The target was an effector-binding domain-containing protein from Pseudomonadota.

Target sequence: MDIKTTDPLTVLSAERRITLGEVATASAELCPAIEQEAQQHGMAISGPWIFVSHGLPQDACTAFRIEFCLPVSASGPYQGDFTLKTLAPMLCAAKQHIGPLRTLFSEGYGPLLQAITDAGHDFSGESREVYRRWHGPDAADNQIEIQFGLQR

Starting nanobody, numbered sequentially: QVQLVESGGGSVQAGGSLRLSCAASGVTSSILQIGWFRQAPGKQREFVAAISIYFNSTYYADSVKGRFTITRDNAKNTMYLQMDSLKPEDTAVYYCNADAFDPDYILNDYWGQGTQVTVSS

This is the structural model for those sequences.
Amino acid sequence: MDIKTTDPLTVLSAERRITLGEVATASAELCPAIEQEAQQHGMAISGPWIFVSHGLPQDACTAFRIEFCLPVSASGPYQGDFTLKTLAPMLCAAKQHIGPLRTLFSEGYGPLLQAITDAGHDFSGESREVYRRWHGPDAADNQIEIQFGLQR
Amino acid sequence: QVQLVESGGGSVQAGGSLRLSCAASGVTSSILQIGWFRQAPGKQREFVAAISIYFNSTYYADSVKGRFTITRDNAKNTMYLQMDSLKPEDTAVYYCNADAFDPDYILNDYWGQGTQVTVSS
Repeated sequence: MDIKTTDPLTVLSAERRITLGEVATASAELCPAIEQEAQQHGMAISGPWIFVSHGLPQDACTAFRIEFCLPVSASGPYQGDFTLKTLAPMLCAAKQHIGPLRTLFSEGYGPLLQAITDAGHDFSGESREVYRRWHGPDAADNQIEIQFGLQR
Repeated sequence: QVQLVESGGGSVQAGGSLRLSCAASGVTSSILQIGWFRQAPGKQREFVAAISIYFNSTYYADSVKGRFTITRDNAKNTMYLQMDSLKPEDTAVYYCNADAFDPDYILNDYWGQGTQVTVSS
């Protein structure tokens, strides 16, 4: 578990209100569209995908807010189908998950949430997944950074 | 607080098929991933297959890809493992496993009691 404050980032983003079971379908539609929009507007991609969750639910049936954020280099105003904004700094507890998706919860989320609780921190309600390396769902060398926002 | 009950185990000759079932009860909406592990005598427990709710995807161990198929019936809270082209090395106790939230915001894993699968040559 690593306690840190994230850097602010300029992102091209889309927000949805969906369930956990709908995230994969939504990202498969939105991520290519956001990348295409960035290229069409001359925005250079400057970092990995960041999925920002607000009120990450404890079940598969509860809708929550999620933002699909692409870090970009942008100069000037944007008018288009998505939102260009600054993703704010977040005080968080973070853990790197290195492995396939099937172990993300048991080896990533579970130990991180336990460590946060054992340390006596309170959650802010924001969490993020940073897709630092992605070679498909079964790849043993995927690298996903899990971040839970903390209250001071 | 999830309970998992396996069924469908048994004995079969090599090349045969079996279908395992895992019935889930309790706070089943808290399940994020459900699947199967197996353990042969004197060996470590190993992953077989899973369904992720979060990623809306299925996963298979390399040793079972193309032979086993995992499916889910949400209305019955039941997961199935269709095992085709069985080999003697598939002989093991098969355990249903789920990753789920508990009421205290802790991700826990839950296990069934296991069902024996025996594949004779």

All structures and outcomes described here were computed, not measured.

Step 1 made the binder mutation p.Tyr54Phe in CDR2, where tyrosine lay against target Leu20, Phe105 and Glu129 and hydrogen-bonded to the glutamate. The variant was predicted to bind much more weakly and had no reliable pose. Only a hydroxyl was removed, suggesting that the target carboxylate needed a hydrogen-bond donor.

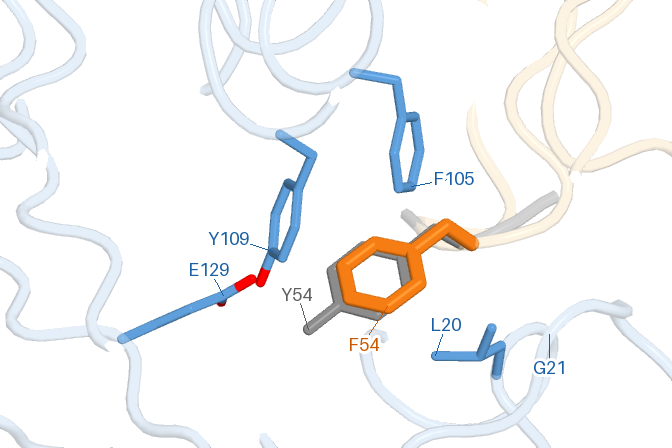
Mutation p.Tyr54Phe, with the old side chain gray, the new one orange, and target residues including Leu20, Phe105 and Glu129 blue. Each close-up shows one of several predicted models, with close polar atoms joined by dashes; the description keeps to bonds found in a majority of the models.

Step 2, p.Tyr59Glu/p.Leu107Asn, changed a CDR2 ring touching target Leu101, Arg102 and Pro137, and a CDR3 leucine touching target Phe105, Tyr109 and Gly110. The pair was expected to reduce affinity sharply. No dependable complex emerged, perhaps because both polar replacements gave up hydrophobic packing.

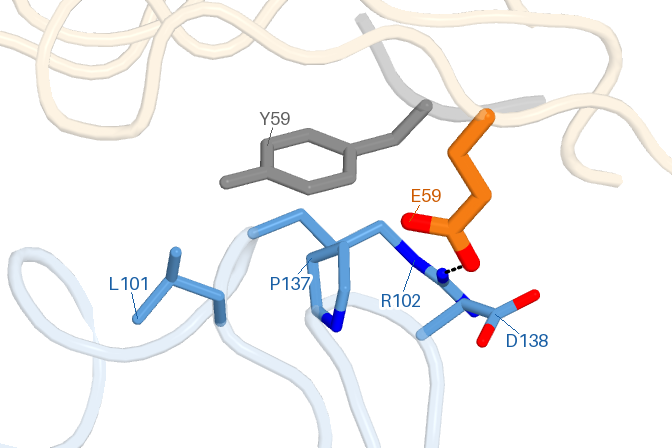
Mutation p.Tyr59Glu beside target Leu101, Arg102 and Pro137.

In step 3, p.Leu32Phe/p.Ser52Thr/p.Leu107Phe replaced two leucines resting on target Phe105 and a CDR2 serine without a steady partner. Predicted binding was far weaker and the pose uncertain. The larger rings may have crowded the target helix.

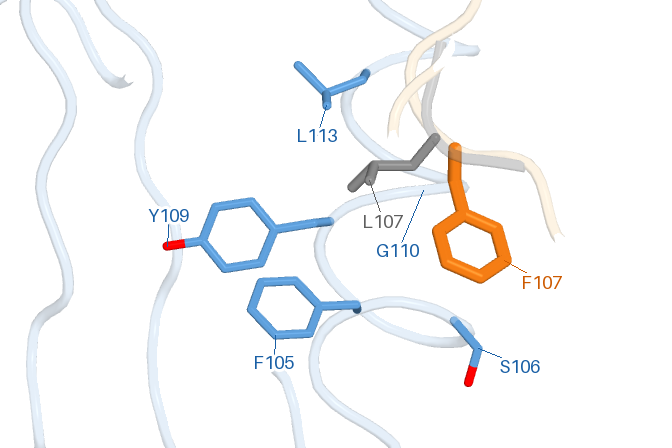
Mutation p.Leu107Phe, overlaid on the parent pose, near target Phe105, Tyr109 and Gly110.

Step 4 introduced p.Phe55Leu/p.Ile106Tyr. Binder Phe55 had packed against target Leu101 and Leu104, while binder Ile106 grazed target Gln114. Expected affinity fell steeply, leaving no trustworthy structure to show which mutation was responsible.

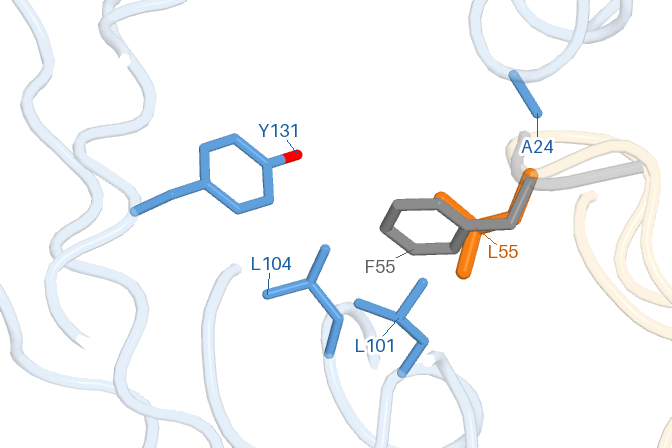
Mutation p.Phe55Leu near target Leu101 and Leu104.

Step 5, p.Gln33Trp/p.Ile53Asp, altered a CDR1 glutamine hydrogen-bonded to the backbone of target Arg102 and an isoleucine skimming target Leu20, Gly21 and Ala60. The variant was predicted to bind far more weakly and could not be placed reliably. Losing the amide or adding charge beside nonpolar residues could have been costly.

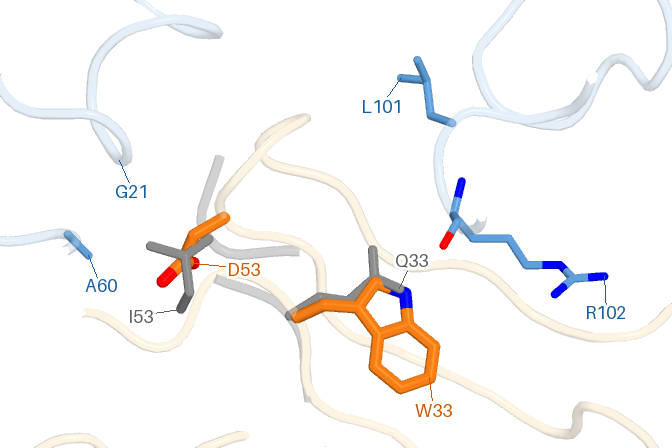
Mutations p.Gln33Trp/p.Ile53Asp, overlaid on the parent pose, near target Gly21, Ala60 and Arg102.

Step 6 combined p.Tyr54Phe/p.Phe101Leu/p.Leu107Trp, at positions whose target partners included Glu129, Gln58 and Phe105, respectively. This was expected to reduce affinity greatly, and the pose was unresolved. Judging from step 1, the missing hydroxyl may have sufficed.

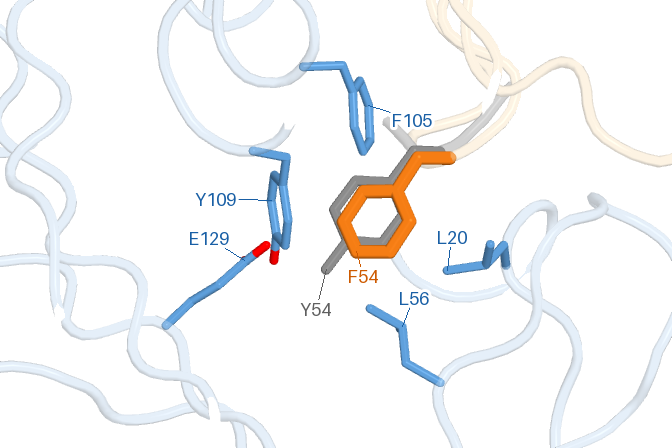
Mutation p.Tyr54Phe among target Leu20, Phe105 and Glu129.

In step 7, p.Asp99Gly removed a CDR3 side chain that only brushed target Phe105 and Ser106. Much weaker binding was predicted, without a credible pose. Such light contacts did not explain the loss; glycine may have loosened the loop.

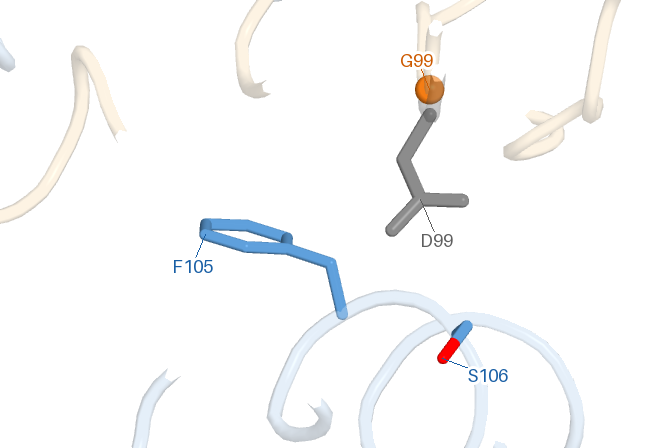
Mutation p.Asp99Gly beside target Phe105 and Ser106.

Step 8, p.Tyr105Phe, took the hydroxyl from a CDR3 ring lying against target Gln58. It was expected to enhance affinity, and the variant became the parent sequence. The ring now also reached target Leu56, Leu113, Phe123 and Phe148, a hydrophobic pocket that probably accepted it more readily without a polar tip.

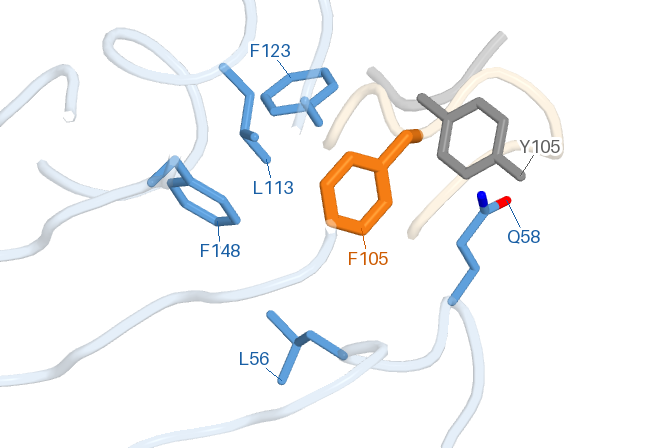
Mutation p.Tyr105Phe with target Leu56, Gln58, Leu113, Phe123 and Phe148.

Step 9 tested p.Tyr59Val/p.Pro103Asn. The tyrosine had rested on target Leu101 and Arg102, and the proline's backbone had hydrogen-bonded to target Gln58. Predicted affinity dropped sharply, with no secure pose. Shorter reach at binder position 59 or a more flexible CDR3 could have accounted for this.

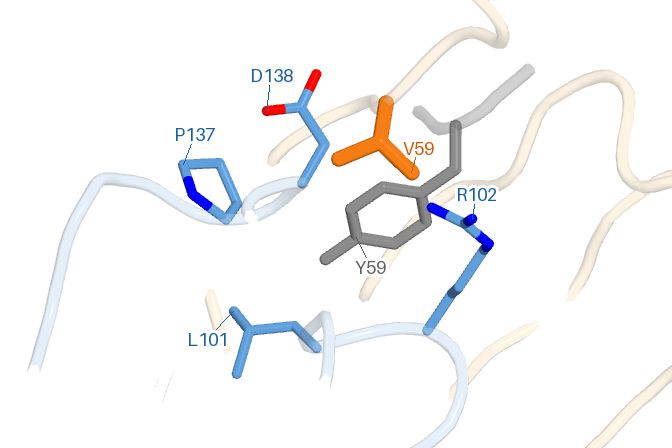
Mutation p.Tyr59Val near target Leu101 and Arg102.

Step 10, p.Tyr54Arg/p.Asp104Ser, replaced the donor to target Glu129 and an aspartate grazing target Gln58. The variant was predicted to bind more tightly, and both mutations were kept. Arginine formed a salt bridge with target Glu129, hydrogen-bonded to target Tyr131 and lay along target Val23 and Phe105; serine had no lasting contact. Charge pairing was the likely benefit, although neither mutation was tested alone.

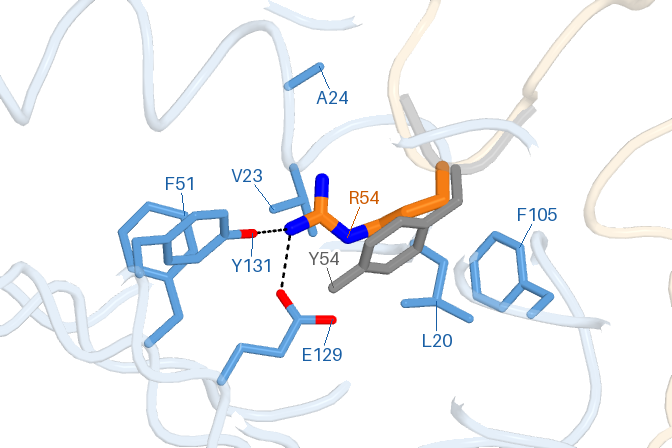
Mutation p.Tyr54Arg among target Val23, Phe105, Glu129 and Tyr131.

In step 11, p.Tyr59Ala/p.Phe105His changed the ring on target Leu101 and Arg102 and the ring in the hydrophobic pocket. A large reduction in affinity was expected, and no convincing complex formed in the model. Alanine presumably sacrificed packing, while histidine may have been too polar for the pocket.

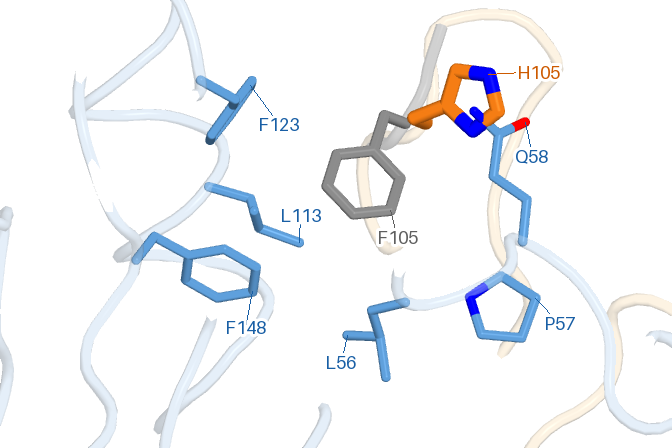
Mutation p.Phe105His, overlaid on the parent pose, near target Leu113, Phe123 and Phe148.

Step 12 applied p.Ser57Ile/p.Thr58Ile to CDR2 residues lacking steady target contacts. The pair was expected to enhance affinity and joined the parent sequence. Binder Ile57 now met target Pro137, binder Ile58 found no partner, and binder Leu107 lost contact with target Gly110. Added nonpolar surface against the proline plausibly helped.

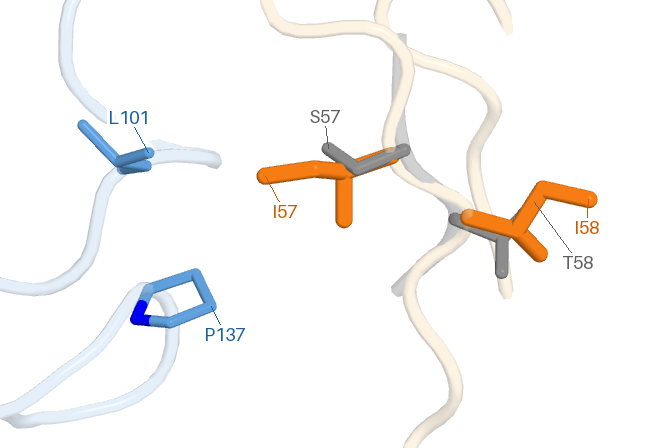
Mutations p.Ser57Ile/p.Thr58Ile with target Leu101 and Pro137.

Step 13 made p.Ile53Tyr/p.Ile106Leu/p.Asp109Glu. Binder Ile106 had packed against target Gln114 and Thr117, whereas the other two made only glancing contacts. Tighter binding was predicted, and all three were carried forward. The leucine settled on target Leu113 and Gln114, the glutamate reached target Ser106, and the tyrosine stayed peripheral. Elsewhere, binder Gln33 met target Phe105, binder Arg54 met target Leu20, and binder Asn56 hydrogen-bonded to the backbone of target Gly21. The gain may therefore have reflected a closer overall fit.

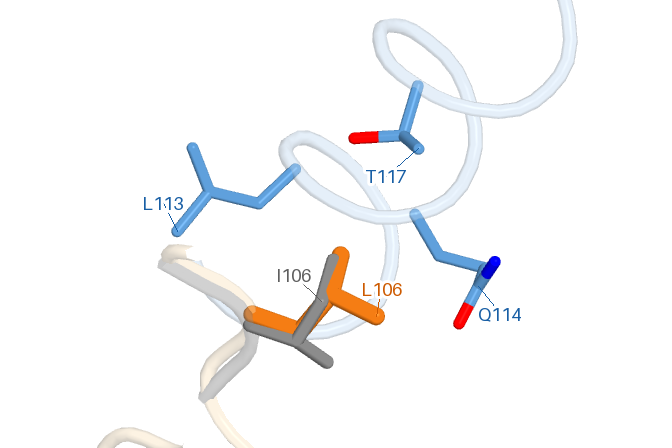
Mutation p.Ile106Leu beside target Leu113, Gln114 and Thr117.

Step 14, p.Ser30Gly, trimmed a CDR1 residue brushing target Gln58 and Asp59. Predicted affinity was essentially unchanged, and the parent sequence was retained. Glycine made the same faint contacts, suggesting that the side chain contributed little.

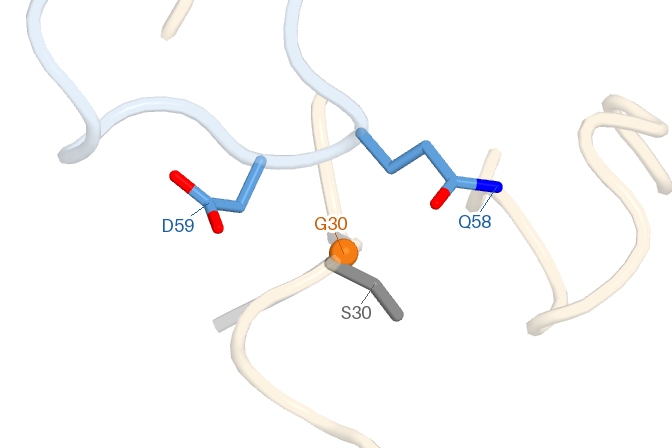
Mutation p.Ser30Gly near target Gln58 and Asp59.

In step 15, p.Arg54Tyr/p.Asn56Gly exchanged the residues bonded to target Glu129 and Gly21. The variant was predicted to bind much more weakly. Tyrosine offered the glutamate a neutral hydrogen bond, and glycine merely grazed target Ala24. Losing the salt bridge and the backbone bond together was the probable cause.

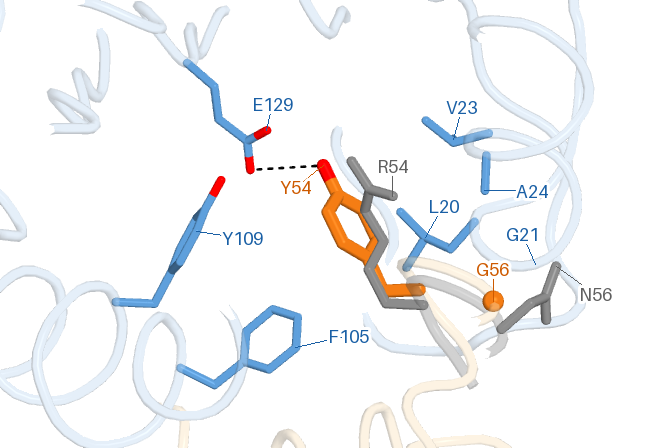
Mutations p.Arg54Tyr/p.Asn56Gly with target Gly21, Ala24 and Glu129.

Step 16, p.Asp99Glu/p.Phe105Tyr/p.Leu106Ile, altered CDR3 residues that respectively contacted target Phe105, the pocket, and target Leu113 and Gln114. It was expected to reduce affinity markedly. Tyrosine hydrogen-bonded to target Gln58 and the backbone of target Leu56 but no longer reached target Phe148, and the other replacements made only light contact. Despite some new packing elsewhere, binder Ser29 lost its backbone bond to target Ala60. The added hydrogen bonds apparently did not repay these losses.

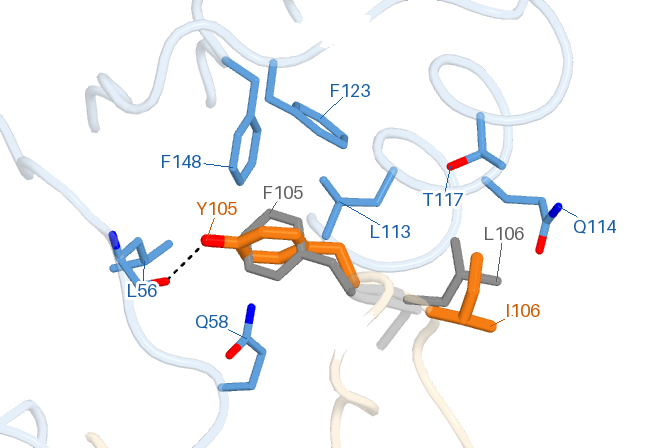
Mutations p.Phe105Tyr/p.Leu106Ile near target Leu56, Gln58, Gln114 and Phe148.

Step 17 introduced p.Phe105Trp/p.Leu107Ile at the pocket ring and the leucine on target Phe105. Far weaker binding was predicted. Isoleucine gained target Tyr109 and Leu113, but tryptophan kept only target Leu56 and Gln58, and binder Asn56 lost its bond to target Gly21. The indole was probably too large for the pocket.

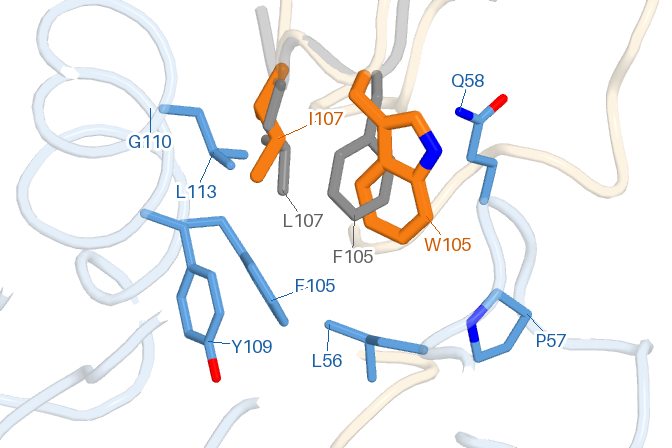
Mutations p.Phe105Trp/p.Leu107Ile with target Leu56, Gln58, Phe105 and Tyr109.

Step 18, p.Phe101Arg/p.Leu106Phe/p.Leu107Phe, replaced a ring on target Gln58 and the leucines along target Phe105, Leu113 and Gln114. Expected affinity fell greatly, and the binder had no reliable placement. Added bulk or charge may have disrupted the fit of CDR3.

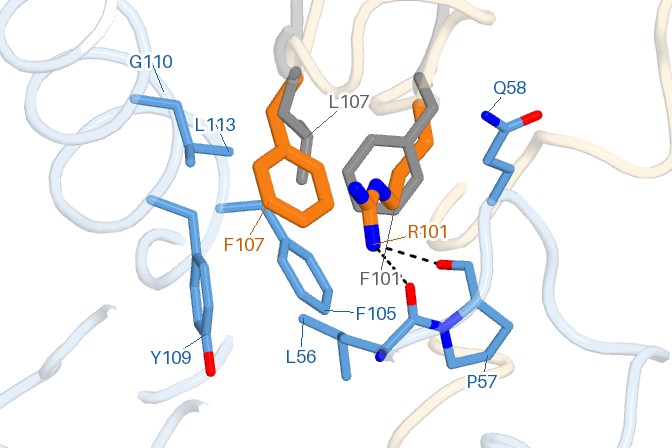
Mutations p.Phe101Arg/p.Leu107Phe near target Gln58, Phe105 and Leu113.

The best design came from step 13 and was predicted to bind far more tightly than the starting nanobody. It carried p.Ile53Tyr/p.Tyr54Arg/p.Ser57Ile/p.Thr58Ile/p.Asp104Ser/p.Tyr105Phe/p.Ile106Leu/p.Asp109Glu.

Final sequence: QVQLVESGGGSVQAGGSLRLSCAASGVTSSILQIGWFRQAPGKQREFVAAISYRFNIIYYADSVKGRFTITRDNAKNTMYLQMDSLKPEDTAVYYCNADAFDPSFLLNEYWGQGTQVTVSS

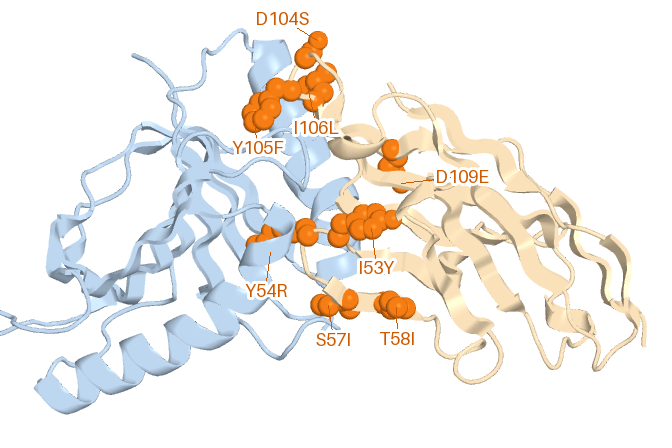
The final complex, with the target pale blue, the binder pale orange and the mutated side chains as orange spheres.

The predictions favored phenylalanine at binder position 105, in the pocket lined by target Leu56, Leu113, Phe123 and Phe148; this was the only gain isolated to one mutation. They also favored a donor at binder position 54 facing target Glu129, apparently arginine above tyrosine. Binder Ile57 and Leu106 added nonpolar packing, though both arrived with other mutations. The best design retained binder Leu32, Phe55, Tyr59 and Leu107 against the target's helical surface, Gln33 and Asn56 for hydrogen bonds to its backbone, and Asp99 in CDR3. The predictions disfavored phenylalanine at binder position 54, glycine at 99 and tyrosine at 105. Less certainly, since the evidence came from combined mutations, they also disfavored histidine or tryptophan at 105, smaller residues at 59 and aromatic rings at 107.